# Shaping a minibinder against a TlpA family reductase

The target, a TlpA family protein disulfide reductase from unclassified Elusimicrobiota: MKKARGFLAARWRTLAGVSVVLAGGYWMGVWLGPHPQDFSEAPSVAADFALPDLSGKTVRLSDFKGRVVLVDFWATWCGPCLEELPDLKALYSKYKDLGFTIVGISMDDDGKEVVSPFVKENQVPYPILLAGLEPVEGFPVRGLPTAYLIDRRGFIVKKYFGFKFLEQLDKDVSALLSPGAKL

The starting design, a 72-residue minibinder: MKRRNMIVSYYKSNDGDKIFILFQDGDDIQAFIVKRGQDPIPYEGDLDELYENSVEITKEESRELFKKLKKQ

The site on the target includes Trp77, Gly79, Pro80, Leu82 and Glu83, a loop bearing Phe163 and Phe165, and nearby Lys158, Glu167 and Gln168. Every structure and binding effect here is predicted by computer, and none is measured in a laboratory. Each mutant changes binder residues in the parent, the best design so far.

## The sheet and its surroundings

What happens with tryptophan in place of Tyr10, a first-strand residue that hydrogen-bonds to target Glu83?

Result: Predicted binding is stronger, and this mutant becomes the parent. The binder shifts, and Trp10 rests against target Phe163 and Phe165. Burying a larger aromatic ring probably outweighs the lost hydrogen bond.

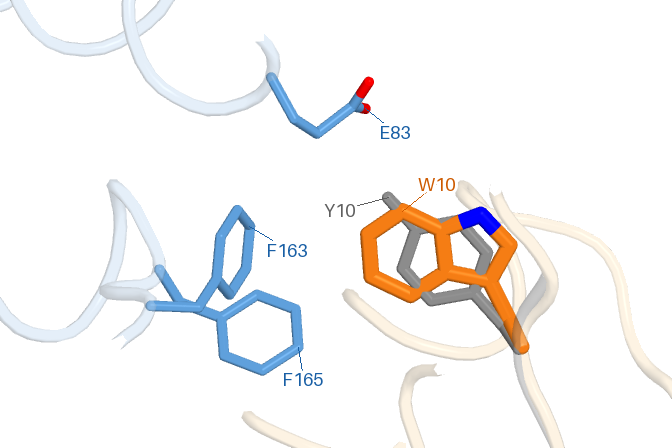
Tryptophan (orange) in place of Tyr10 (gray, overlaid on the new pose), with target Glu83, Phe163 and Phe165 (blue). Each close-up shows one of several predicted models, with close polar atoms joined by dashes; the text goes by what most predictions agree on, which may be fewer bonds.

What about glutamate in place of Asp27, glutamine in place of Asp28, leucine in place of Phe32 and glutamate in place of Lys59? The aspartates have little or no contact. Phe32, on the third strand, covers target Pro80, Gly162 and Phe163, while Lys59 forms a salt bridge with target Glu83.

Result: The mutant comes out far behind in the prediction, with no reliable pose. A lost ring and an acid facing Glu83 are both plausible causes.

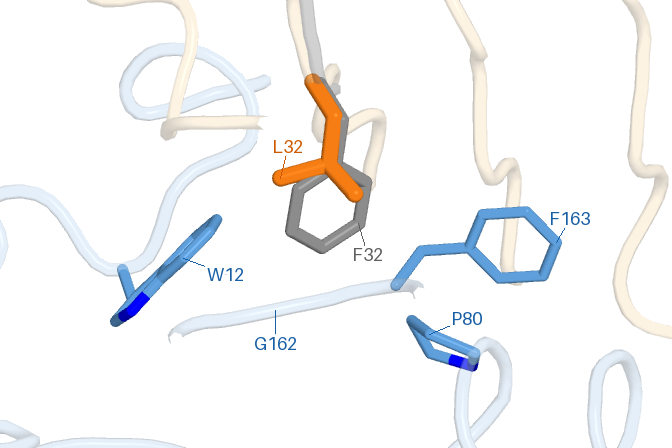
Leucine in place of Phe32, overlaid on the parent's pose, with target Pro80, Gly162 and Phe163.

Does it help to put valine in place of Ile21, glutamate in place of Asp39 and serine in place of Glu44? Ile21, on the second strand, meets target Phe163 and Phe165. In the loops, Asp39 pairs with target Lys158 and touches Gln168, while Glu44 grazes target Leu8.

Result: Predicted binding is far weaker, and the binder's placement is uncertain. Valine may underfill the space, or the longer acid may misalign the salt bridge.

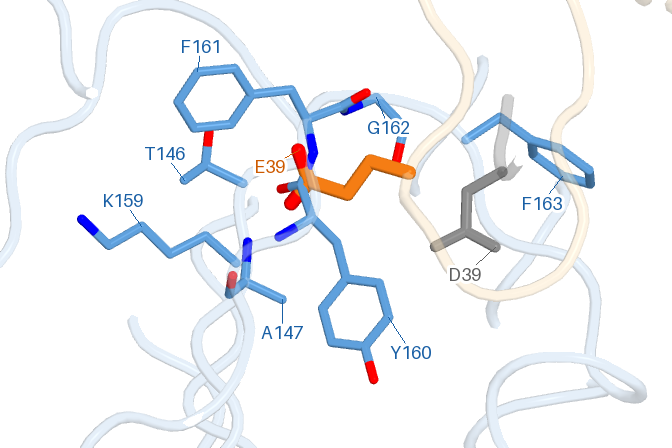
Glutamate in place of Asp39, overlaid on the parent's pose, with target Lys159, Tyr160 and Phe161.

## The N-terminal end and the strands

How does glutamine in place of Met6 fare? This first-strand methionine lies against target Gly79.

Result: The prediction is essentially unchanged, so the parent stays. Gln6 still meets Gly79, although the pose moves and binder Asp48 loses contact with target Met1. The position apparently tolerates a polar side chain.

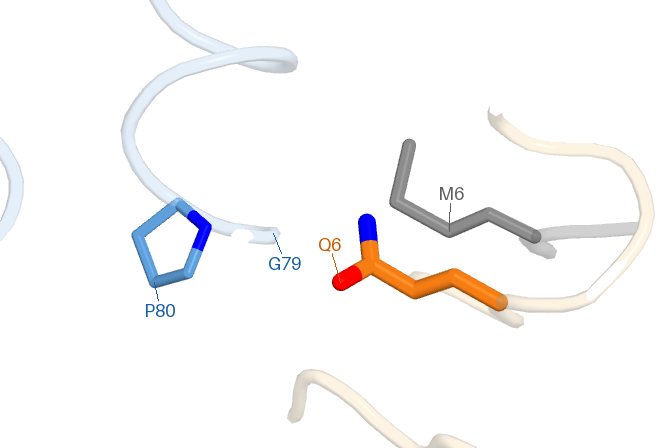
Glutamine in place of Met6, with target Gly79 and Pro80.

What follows from tryptophan in place of Met1, aspartate in place of Pro42 and alanine in place of Ser62? Binder Met1 touches target Phe118, while Pro42 and Ser62 only brush target Phe161 and Phe165, respectively.

Result: The mutant is about level in the prediction and is set aside. In a shifted pose, Trp1 and Ala62 keep the old partners and Asp42 has none, suggesting that these positions contribute little.

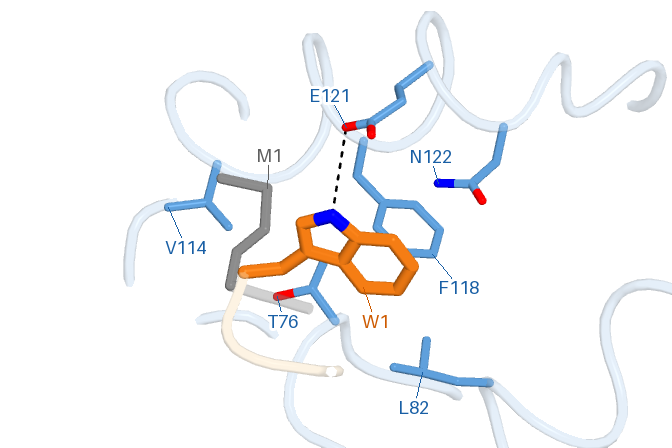
Tryptophan in place of Met1, with target Phe118, Glu121 and Asn122.

What about proline in place of Phe23, glutamate in place of Pro40 and asparagine in place of Lys67? Phe23, on the second strand, spans target Gly79, Pro80, Glu83 and Phe163. Pro40 meets both Phe163 and Phe165 of the target, and Lys67 touches its Glu167.

Result: This mutant falls far behind in the prediction, without a dependable pose. Proline removes a central ring and may disrupt the strand, while glutamate brings charge to a hydrophobic patch. Either could be responsible.

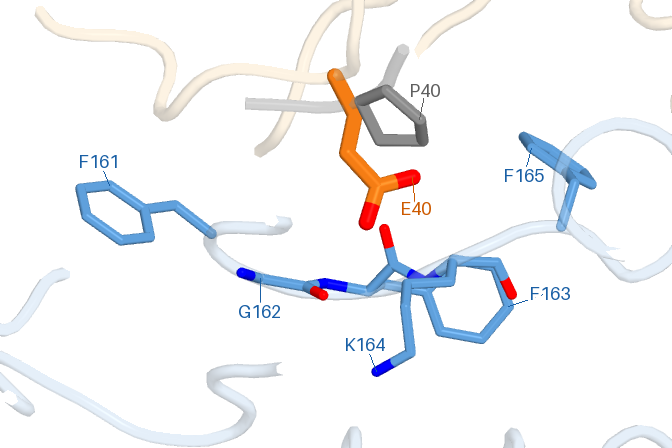
Glutamate in place of Pro40, overlaid on the parent's pose, with target Phe163 and Phe165.

Does leucine in place of Lys2, a loop residue with no stable target contact, make a difference?

Result: Predicted binding is about the same, and the parent stays. The pose shifts, but Leu2 finds no steady partner either.

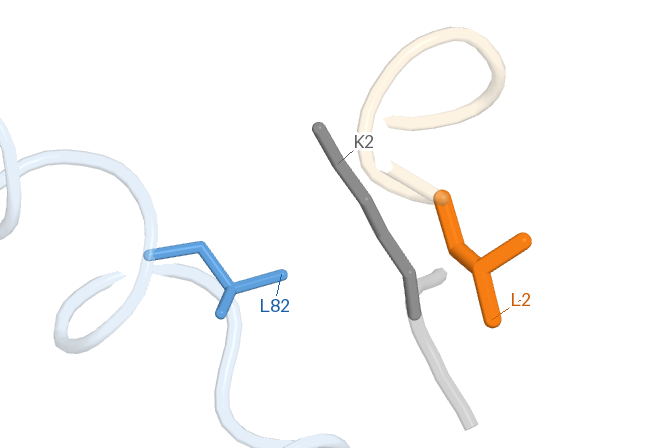
Leucine in place of Lys2, with target Leu82.

## The charged rim

What comes of tyrosine in place of Asp39, alanine in place of Asp48 and methionine in place of Ser62? Asp39 pairs with target Lys158, Asp48 in the first helix touches target Met1, and Ser62 grazes target Phe165.

Result: Predicted binding is much weaker, with no settled pose. Tyrosine cannot form the salt bridge, though the other changes may also contribute.

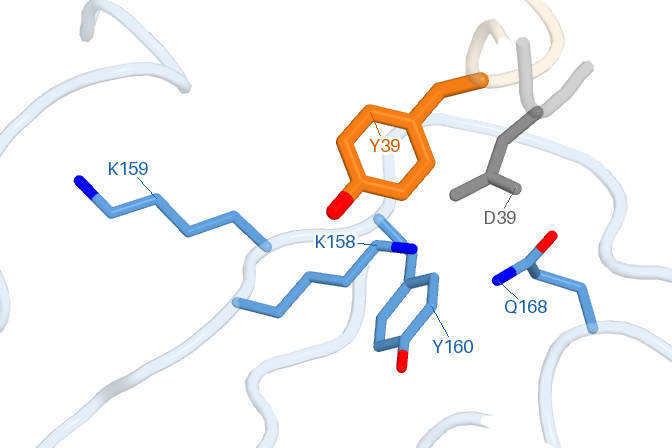
Tyrosine in place of Asp39, overlaid on the parent's pose, with target Lys158 and Gln168.

How about glutamate in place of Asp28, phenylalanine in place of Tyr43, glutamine in place of Glu44 and leucine in place of Lys59? Only Lys59, in the second helix, makes a substantial contact, its salt bridge to target Glu83.

Result: The prediction puts this mutant far behind and cannot place it reliably. Losing the positive charge at 59 is the likeliest explanation, though it is not tested alone.

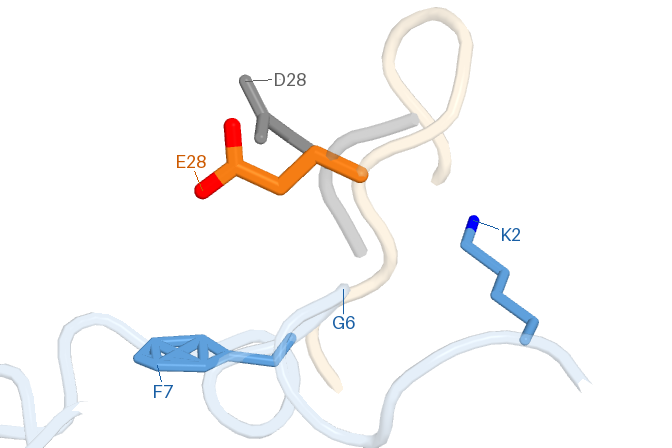
Glutamate in place of Asp28, overlaid on the parent's pose, with target Lys2, Gly6 and Phe7.

What happens with phenylalanine in place of Met1, serine in place of Gly45 and aspartate in place of Arg63? Met1 touches target Phe118, and Gly45 has no steady partner. Arg63, in the second helix, lies on target Phe165 and pairs with Glu167.

Result: Predicted binding is far weaker, and no trustworthy pose emerges. Position 1 already tolerates tryptophan, so repulsion between Asp63 and target Glu167 is a likelier cause.

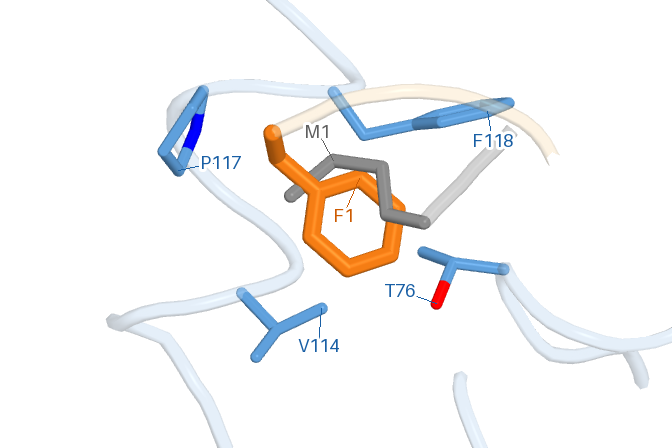
Phenylalanine in place of Met1, overlaid on the parent's pose, with target Pro117 and Phe118.

## The N-terminal loop

What about methionine in place of Arg3, leucine in place of Met6, lysine in place of Phe32 and aspartate in place of Glu44? Arg3 lies against target Trp77 and hydrogen-bonds to its backbone. Met6 touches target Gly79, Phe32 covers target Pro80, Gly162 and Phe163, and Glu44 is marginal.

Result: The mutant trails far behind in the prediction, its pose unresolved. Burying lysine on a nonpolar surface is probably costly, and losing Arg3's hydrogen bond may add to that.

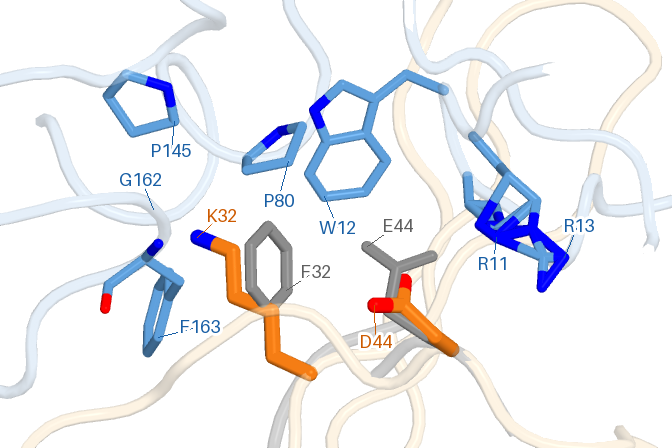
Lysine in place of Phe32 and aspartate in place of Glu44, overlaid on the parent's pose, with target Trp12, Pro80 and Phe163.

And what of leucine in place of Lys2, lysine in place of Arg3 and glutamine in place of Met6? In the parent, Lys2 has no steady partner, Arg3 holds target Trp77 and Met6 touches target Gly79.

Result: Predicted binding is far stronger, making this the new parent. The pose shifts: Leu2 now meets target Gly79, Lys3 reaches target Leu82, and Gln6 takes over hydrogen bonding to the Trp77 backbone. Leu2 and Gln6 are each neutral alone, so the changes may cooperate, but Lys3 is never tested separately.

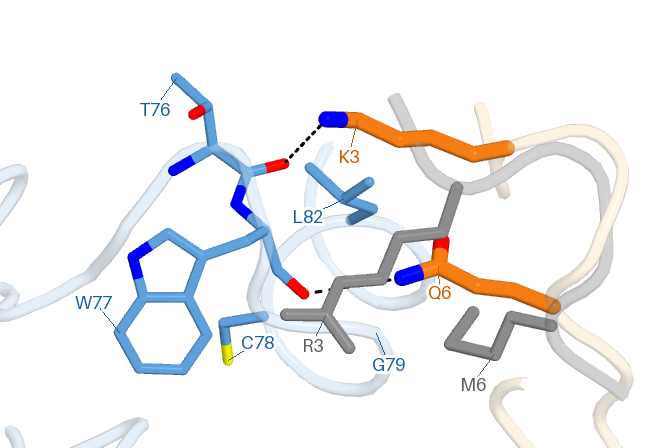
Glutamine in place of Met6 and lysine in place of Arg3, with target Trp77, Gly79 and Leu82.

## The helices and nearby loops

What follows from asparagine in place of Asp17, alanine in place of Leu50, lysine in place of Tyr51 and tyrosine in place of Phe66? Only Phe66, in the second helix, has steady contacts, with target Phe165, Glu167 and Gln168.

Result: The mutant comes out ahead in the prediction, and all four changes carry forward. Tyr66 keeps the same partners, the other three gain none, and binder Pro40 loses target Phe163. These contacts do not explain the gain.

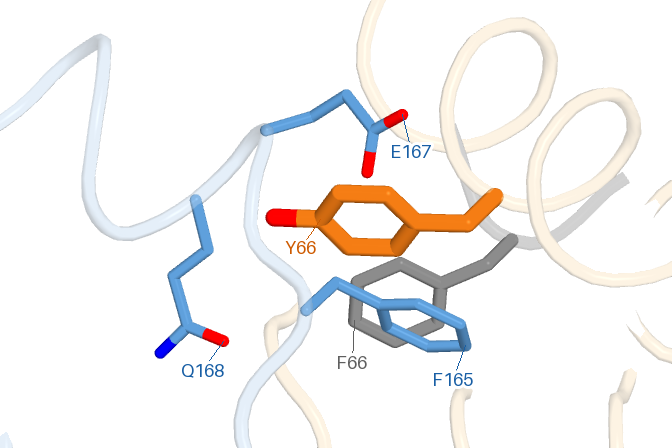
Tyrosine in place of Phe66, with target Phe165, Glu167 and Gln168.

How about serine in place of Asp28, valine in place of both Asp39 and Glu44, and methionine in place of Tyr66? Asp28 has no steady partner, and Glu44 skims target Trp31, Leu32 and Gly33. Asp39 pairs with target Lys158 and hydrogen-bonds to Gln168, while Tyr66 covers target Phe165, Glu167 and Gln168.

Result: Predicted binding is much weaker, with no convincing pose. Losing Asp39's polar bonds, the ring at 66, or both could account for it.

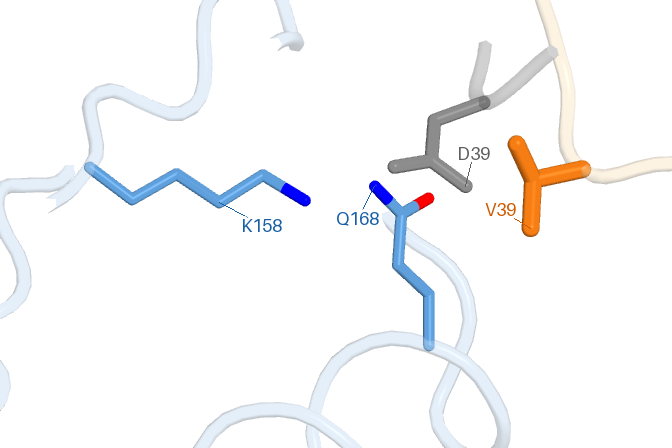
Valine in place of Asp39, overlaid on the parent's pose, with target Lys158 and Gln168.

Does glutamine in place of Lys70 matter, when this second-helix lysine has no stable target contact?

Result: The mutant comes out behind in the prediction and is dropped. Gln70 has no steady partner either, but the pose moves. Binder Leu2 leaves target Gly79, Gln6 switches its hydrogen bond from the Trp77 backbone to that of Gly79, and binder Met1 engages target Glu121. Why a distant change does this is unclear.

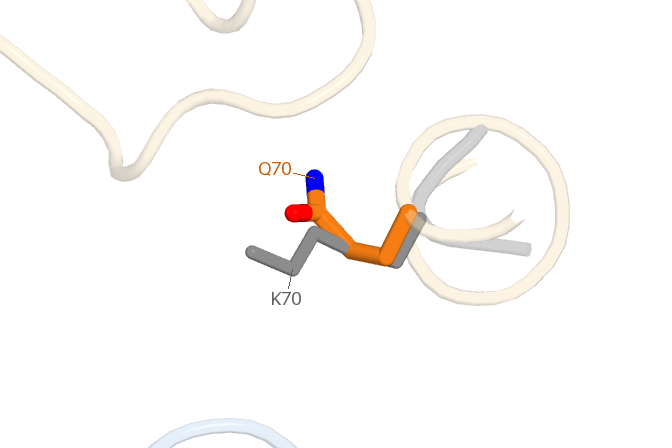
Glutamine in place of Lys70, with no target residue close enough to draw.

## The whole interface

The best design carries Leu2, Lys3, Gln6, Trp10, Asn17, Ala50, Lys51 and Tyr66. Its modelled interface is confident, and its predicted binding is far stronger than the starting design's.

Its sequence: MLKRNQIVSWYKSNDGNKIFILFQDGDDIQAFIVKRGQDPIPYEGDLDEAKENSVEITKEESRELYKKLKKQ

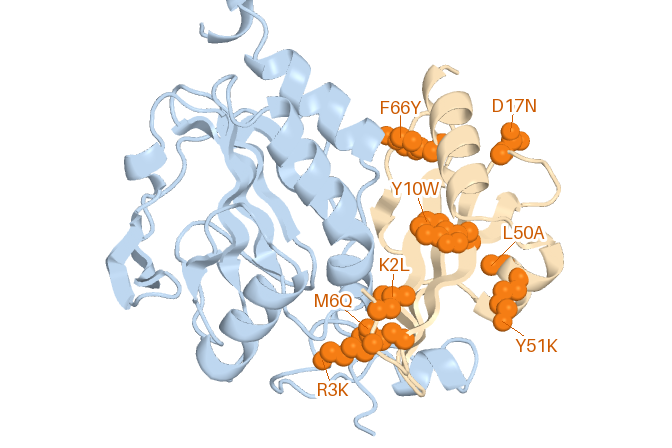
The final complex, with the target pale blue, the binder pale orange and side chains that differ from the start as orange spheres.

The predictions favor a hydrophobic, largely aromatic center, with binder Trp10, Ile21, Phe23, Phe32, Pro40 and Tyr66 covering target Pro80, Phe163 and Phe165. Around it they favor complementary charges: binder Asp39 for target Lys158, Lys59 for Glu83, and Arg63 for Glu167. At the N-terminal end, they favor Leu2, Lys3 and Gln6 together, with glutamine bonding to the target's Trp77 backbone.

They disfavor mutants that shrink the central side chains, put charge among them, or disturb the salt bridges. Those mutants all carry several changes, so the blame on any one position remains an inference. Even a residue without contacts, such as binder Lys70, can be worth keeping.